# Changing a minibinder against a Propionibacteriales phosphatase-domain protein

The target is a tyrosine-specific protein phosphatase domain-containing protein from Propionibacteriales.

Target sequence: MTDLPTFVHADADFVTDRIAVGGGLSSHGMVAHQQIAELMDLGITHVADLRAEWSDADLVFERAPDITYLHHPVEDAGQTIPGEYFQTLADWATEALAQPNTKLLVHCHAGVNRGPSGAFTVLLAQGWGVREALEAIRAARPIAWIDYADDAIDWHLADADDAARTAAHEIVTEWRWHNHLPFNQAIRQTRPD

Starting binder: MERTKEDLVRELYEDLEELDDPADREKAEKLIEAIERIPDDASIREIIFPYHKFQRIAFSQIR

Nothing here is measured: every structure and every effect on binding is a computed prediction.

## Asp24 to Asn, Arg45 to Pro, Phe59 to Leu

Problem. Binder Asp24, in helix 2, has no lasting contact. In helix 3, Arg45 pairs with target Glu170, and Phe59 nestles among target Val112, Trp145, Leu181, Phe183 and Ala186. Assuming these changes are introduced, is binding predicted to drop?

Solution. Yes, it is predicted to drop sharply, so the start remains the running best. No reliable complex emerges. Proline may disturb the helix, and leucine may underfill the ring's hydrophobic site.

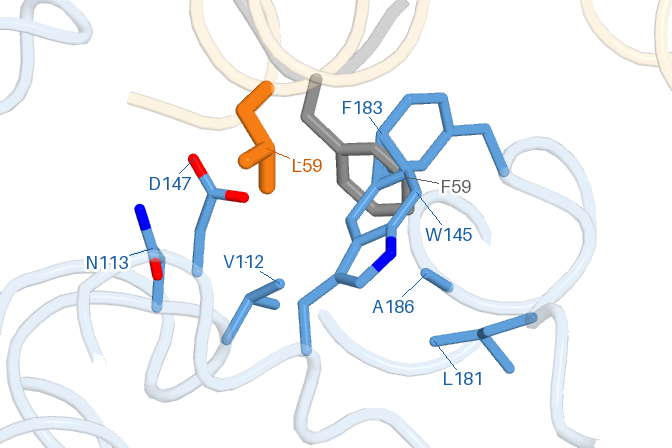
Phe59 to Leu near target Val112, Trp145 and Phe183, with the old side chain gray, the new orange and target residues blue. Here and below, any dashes link polar atoms that lie close in one sampled model; the text follows the consensus of the predictions, so the two can differ.

## Thr4 to Pro, Phe59 to Leu

Problem. Binder Thr4, in helix 1, grazes target Trp177, while Phe59 occupies the hydrophobic site. Do these changes leave binding intact?

Solution. No, predicted binding is badly impaired, and the binder's placement is uncertain. Suspicion of Leu59 grows, though another helical proline confounds it.

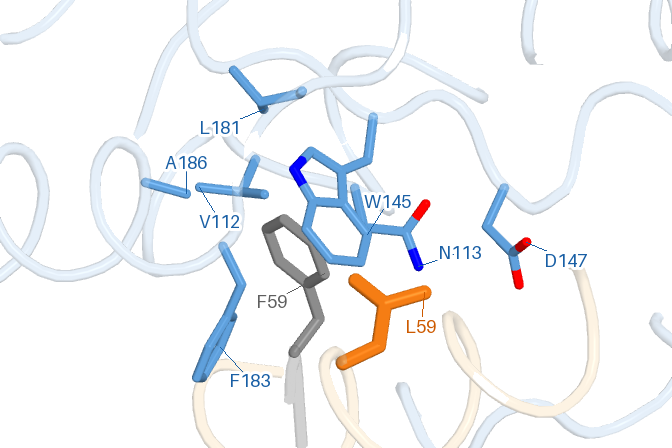
Phe59 to Leu beside target Val112, Trp145 and Phe183.

## Glu14 to Asp, Asp15 to Asn

Problem. In binder helix 1, Glu14 brushes target Asn184, and Asp15 hydrogen-bonds to target His180 and the Phe183 and Asn184 backbone. Should these changes enter affinity maturation?

Solution. No, they seem to undermine predicted binding severely. Binder Asp14 still brushes target Asn184, and Asn15 bonds only to that residue. Neutral asparagine probably cannot replace a carboxylate that accepts several hydrogen bonds.

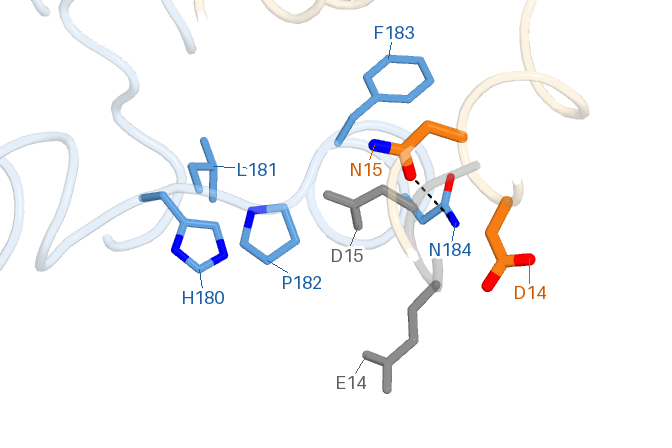
Glu14 to Asp and Asp15 to Asn beside target His180, Phe183 and Asn184.

## Leu8 to Gln, Glu18 to Asp

Problem. In binder helix 1, Leu8 rests on target Trp177 and His180, and Glu18 on target Phe183, Asn184 and Ile187. With both changed, is binding predicted to drop?

Solution. Yes, a steep drop is predicted, with no dependable structure. Polar glutamine may suit the aromatic surface poorly, and aspartate may lack reach.

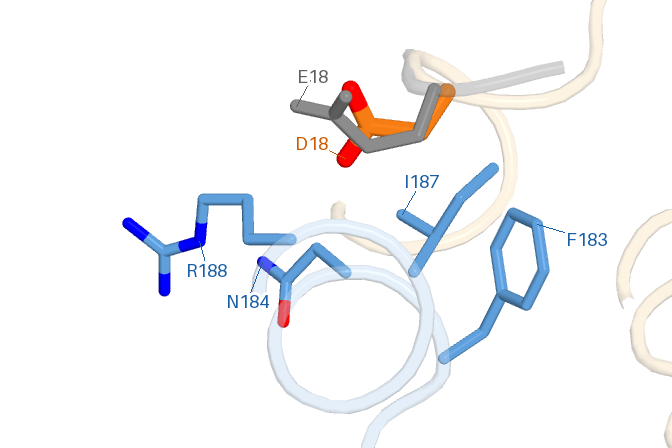
Glu18 to Asp near target Phe183, Asn184, Ile187 and Arg188.

## Arg3 to Gln, Asp15 to Asn

Problem. Binder Arg3, in helix 1, lies against target Trp177 and His178, bonding to the former's backbone. Binder Asp15 holds its hydrogen-bond network. Does this candidate leave binding intact?

Solution. No, modelled binding is far weaker. Binder Gln3 bonds to target His180 instead, and Asn15 again bonds only to target Asn184. The repeated loss suggests that aspartate's network matters.

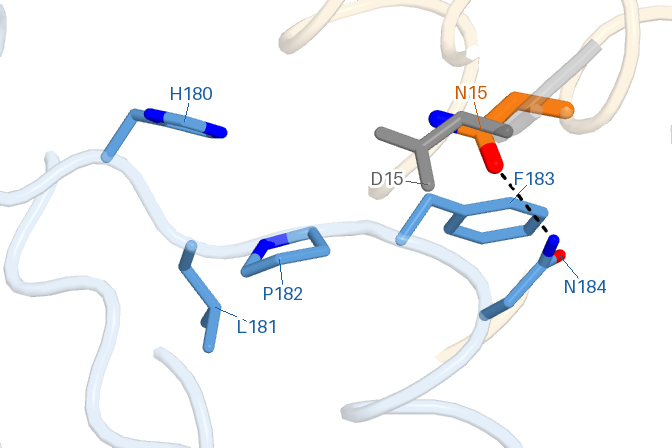
Asp15 to Asn beside target His180, Phe183 and Asn184.

## Leu12 to Thr, Phe59 to Leu

Problem. Binder Leu12, in helix 1, skims target His180, and Phe59 fills the hydrophobic site. Should this pair go into affinity maturation?

Solution. No, it seems to undercut predicted binding heavily, leaving no trustworthy contacts. With proline absent, the lost ring looks more suspect, although threonine could also weaken helix 1.

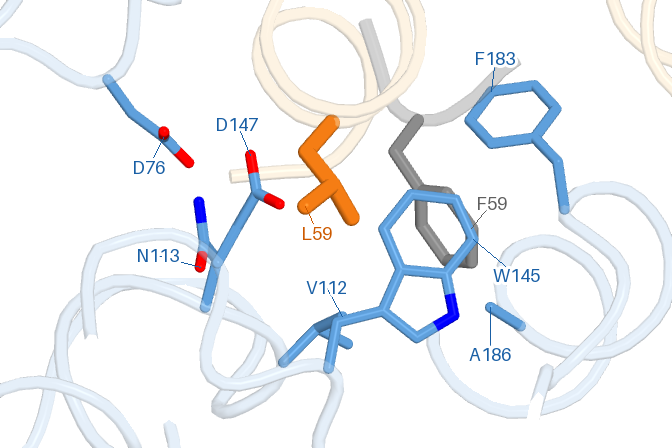
Phe59 to Leu near target Asp76, Val112, Trp145 and Phe183.

## Glu2 to Arg, Glu18 to Ile, Ile44 to Phe

Problem. Binder Glu2 has no stable contact, Glu18 meets target Phe183, Asn184 and Ile187, and helix 3's Ile44 touches target Trp177. Assuming all three change, is binding predicted to drop?

Solution. Yes, it is predicted to drop greatly. Binder Ile18 loses target Ile187, Phe44 adds target Thr173 and Glu174, and binder Arg2 stays unengaged. These contacts do not readily explain so large a loss.

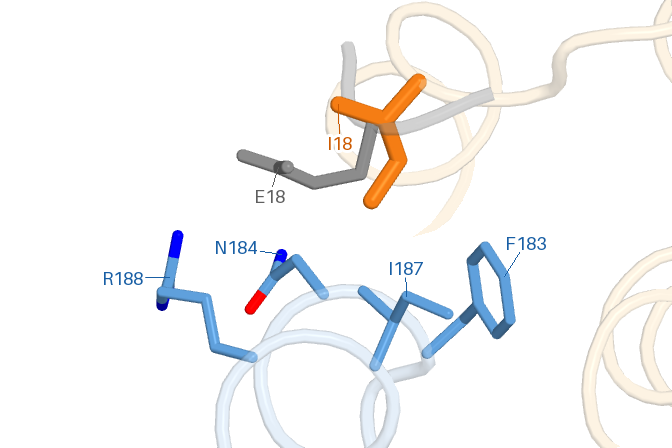
Glu18 to Ile beside target Phe183, Asn184 and Ile187.

## Glu11 to Lys, Arg63 to Glu

Problem. Binder Glu11, in helix 1, leans on target His180, and terminal Arg63 grazes target His109 and Ala110. Do these charge reversals leave binding intact?

Solution. Yes, and predicted binding improves, making this the running best. Binder Lys11 retains the histidine contact, while Glu18 now lies against target Arg188. Binder Glu63 approaches target Asp76, which should repel it, so the changed residues' contacts leave the gain unexplained.

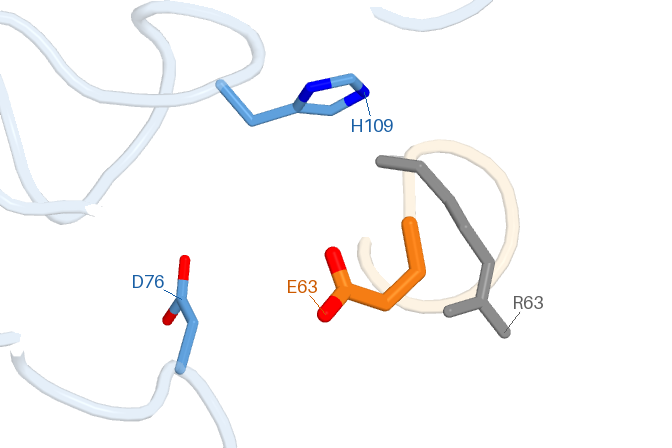
Arg63 to Glu near target Asp76 and His109.

## Gln55 to Met, Glu63 to Arg

Problem. Binder Gln55, in helix 3, touches target Trp145 and Phe183, and Glu63 sits near target Asp76. Do these changes belong in affinity maturation?

Solution. No, they seem to weaken predicted binding. Binder Met55 keeps both aromatic partners, and Arg63's backbone bonds to target His109. Losses elsewhere may matter, including binder Phe59's contact with target Phe183.

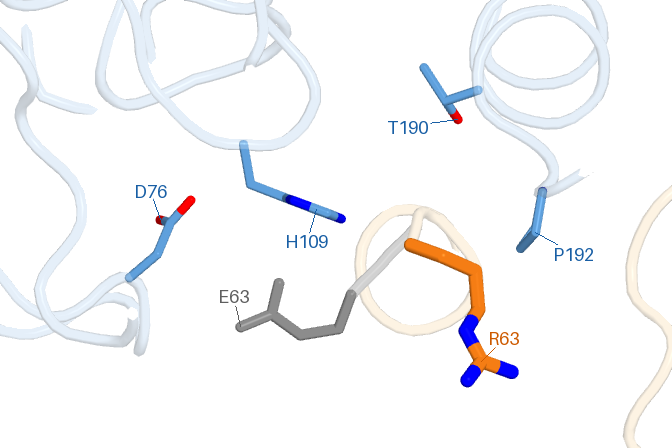
Glu63 to Arg near target Asp76, His109 and Thr190.

## Thr4 to Lys, Ile48 to Val, Lys53 to Glu

Problem. Binder Thr4 grazes target Trp177. In helix 3, Ile48 touches target Thr173, and Lys53 has no regular partner. If these changes are made, is binding predicted to drop?

Solution. Yes, a large drop is predicted. Binder Lys4 takes over target Trp177 and His178 from binder Arg3, Val48 keeps its contact, and Glu53 stays free. Valine's smaller size or the charge reversal might contribute, but the contacts are inconclusive.

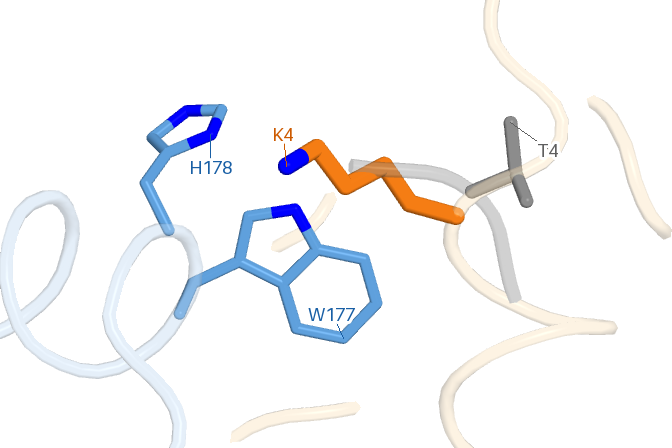
Thr4 to Lys beside target Trp177 and His178.

## Glu18 to Ala, Glu63 to Arg

Problem. In the running best, binder Glu18 forms salt bridges with target Arg188 and Arg191, and Glu63 neighbors target Asp76. Does replacing both leave binding intact?

Solution. No, computed binding suffers greatly. Binder Ala18 touches target Phe183 and Asn184 but cannot form salt bridges. That loss plausibly outweighs binder Arg63's new bond to the backbone of target Asp76.

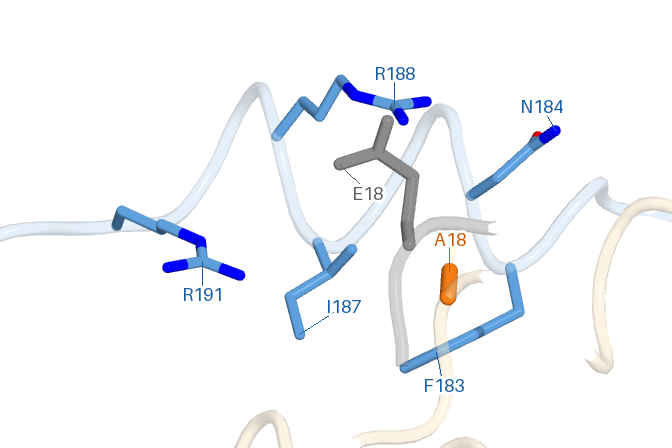
Glu18 to Ala near target Asn184, Arg188 and Arg191.

## Glu2 to Ala, Ile44 to Val, Phe59 to Tyr

Problem. Binder Glu2 brushes target His178, Ile44 touches target Trp177, and Phe59 now meets target Asp76, Val112, Asn113, Trp145 and Phe183. Should these changes enter affinity maturation?

Solution. Yes, they seem to boost predicted binding, and this candidate becomes the running best. Binder Tyr59 keeps the ring's contacts and adds a hydrogen bond to target Asp76, a plausible but unisolated source of the gain. Binder Ala2 is free and Val44 retains target Trp177, which binder Met1, Thr4 and Lys5 now contact in place of Arg3.

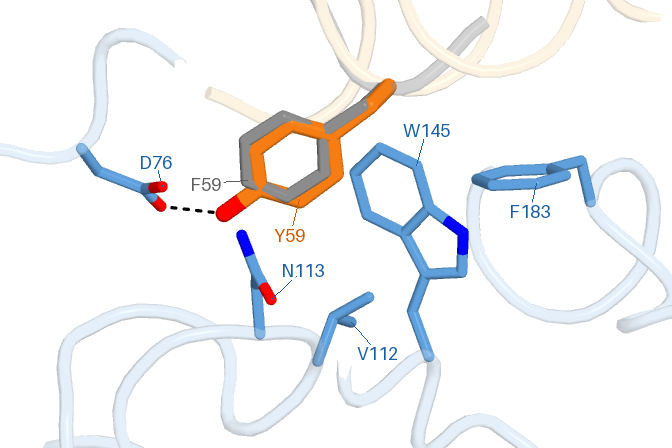
Phe59 to Tyr among target Asp76, Val112, Trp145 and Phe183.

## Gln55 to Met, Glu63 to Arg, with Tyr59 present

Problem. Binder Gln55 still touches target Trp145 and Phe183, and Glu63 remains near target Asp76. Assuming both change, is binding predicted to drop?

Solution. Yes, it is predicted to fall sharply. Binder Met55 adds target His180, Arg63 makes only glancing contacts, and His52 loses its packing against target Asp147. The pair is disfavored in two backgrounds, without a clear structural cause.

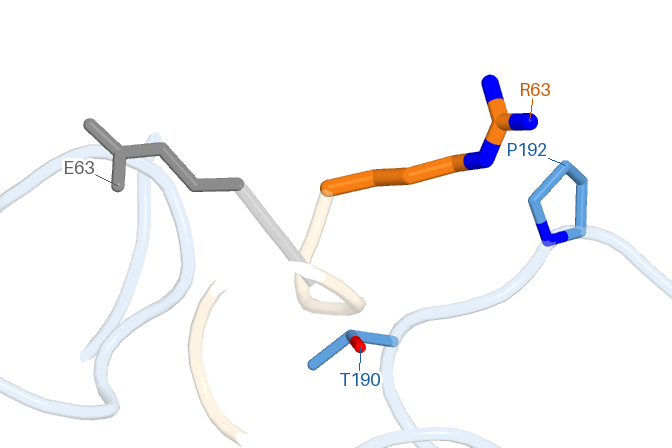
Glu63 to Arg near target Thr190 and Pro192, with the old binder overlaid on the new pose.

## Ala28 to Gly, Tyr51 to Gln, Glu63 to Arg

Problem. Binder Ala28, in helix 2, lacks a steady partner. Helix 3's Tyr51 presses against and hydrogen-bonds to target His180, and Glu63 neighbors target Asp76. Do these changes leave binding intact?

Solution. No, predicted binding is severely impaired, and no credible complex results. Glycine may loosen the helix, while glutamine lacks tyrosine's flat ring for packing against histidine.

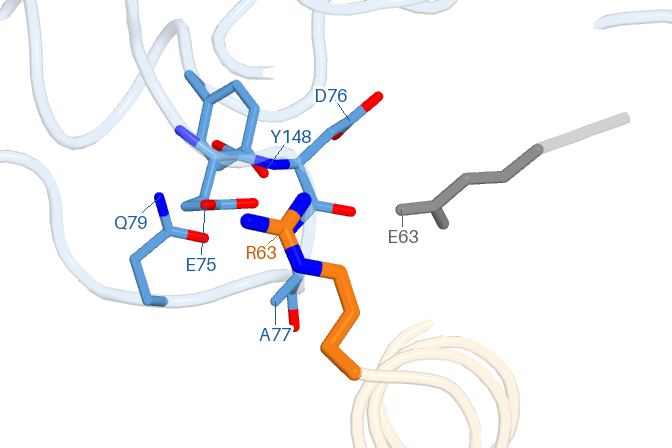
Glu63 to Arg near target Glu75, Asp76 and Ala77, with the candidate overlaid on the earlier pose.

## Glu18 to Ala, Tyr59 to Leu

Problem. Binder Glu18 pairs with target Arg188 and Arg191, and Tyr59 bonds to target Asp76 from the hydrophobic site. Should this candidate enter affinity maturation?

Solution. No, it seems to erode predicted binding greatly. Binder Ala18 loses both salt bridges. Binder Leu59 keeps target Val112, Trp145 and Phe183 but loses Asp76 and Asn113. Binder Arg56 gains a salt bridge to target Asp76, apparently too little to compensate.

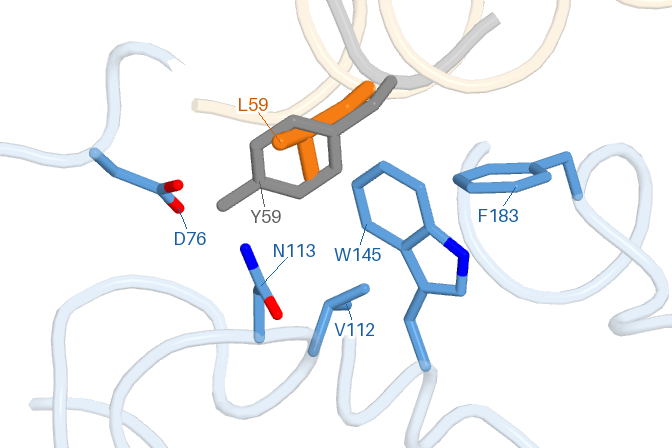
Tyr59 to Leu among target Asp76, Asn113, Trp145 and Phe183.

## Tyr51 to Gln, Gln61 to Glu, Glu63 to Arg

Problem. Binder Tyr51 engages target His180, helix 3's Gln61 touches target Ile187, and Glu63 neighbors target Asp76. With these changes, is binding predicted to drop?

Solution. Yes, a large drop is predicted, and the binder cannot be placed reliably. Both Gln51 candidates behave this way, suggesting that the tyrosine matters, although both also carry Arg63.

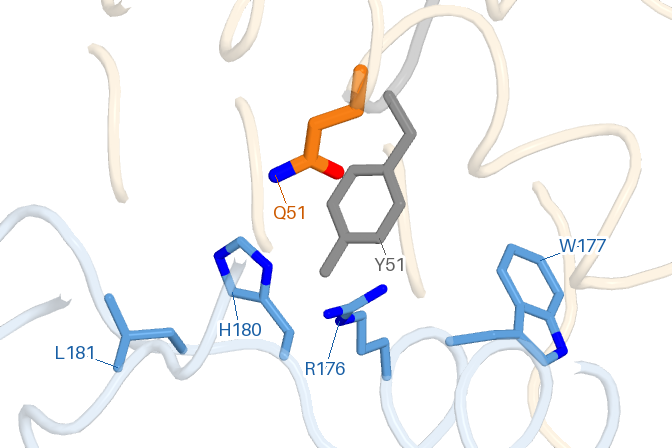
Tyr51 to Gln near target Trp177 and His180, with the candidate overlaid on the earlier pose.

## What the predictions favor

The overall best carries Glu2 to Ala, Glu11 to Lys, Ile44 to Val, Phe59 to Tyr and Arg63 to Glu. It is predicted to bind far better than the start, through a confidently modelled interface.

Final binder: MARTKEDLVRKLYEDLEELDDPADREKAEKLIEAIERIPDDASVREIIFPYHKFQRIAYSQIE

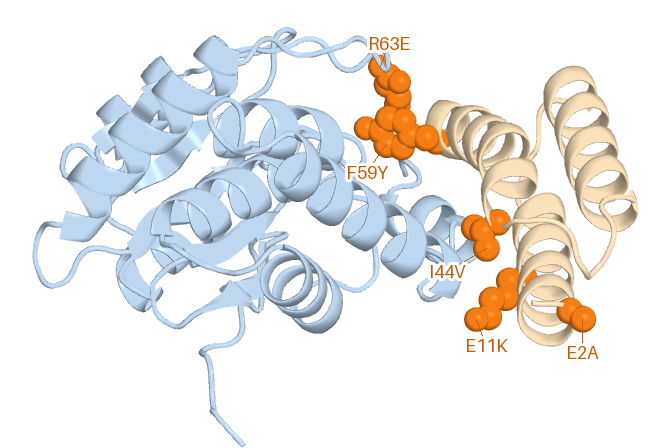
The final complex, with the target pale blue, the binder pale orange and side chains that differ from the start as orange spheres.

On binder helix 1, the predictions favor Asp15 for hydrogen bonds to target His180 and the nearby backbone, and the longer Glu18 for reaching target Arg188 and Arg191. Hydrophobic binder residues Leu8, Val44 and Ile47 cover target Trp177.

On helix 3, they favor an aromatic ring at 59, with tyrosine also reaching target Asp76, and Tyr51 against target His180. Binder His52 and Arg56, never varied, provide polar partners for target Asp147.

The predictions disfavor candidates with binder Leu59, Asn15, Gln51, helical prolines or a replacement for Glu18. Every candidate restoring Arg63 also fares worse, despite removing an apparent charge clash. Because changes always come in groups, these individual preferences remain inferences.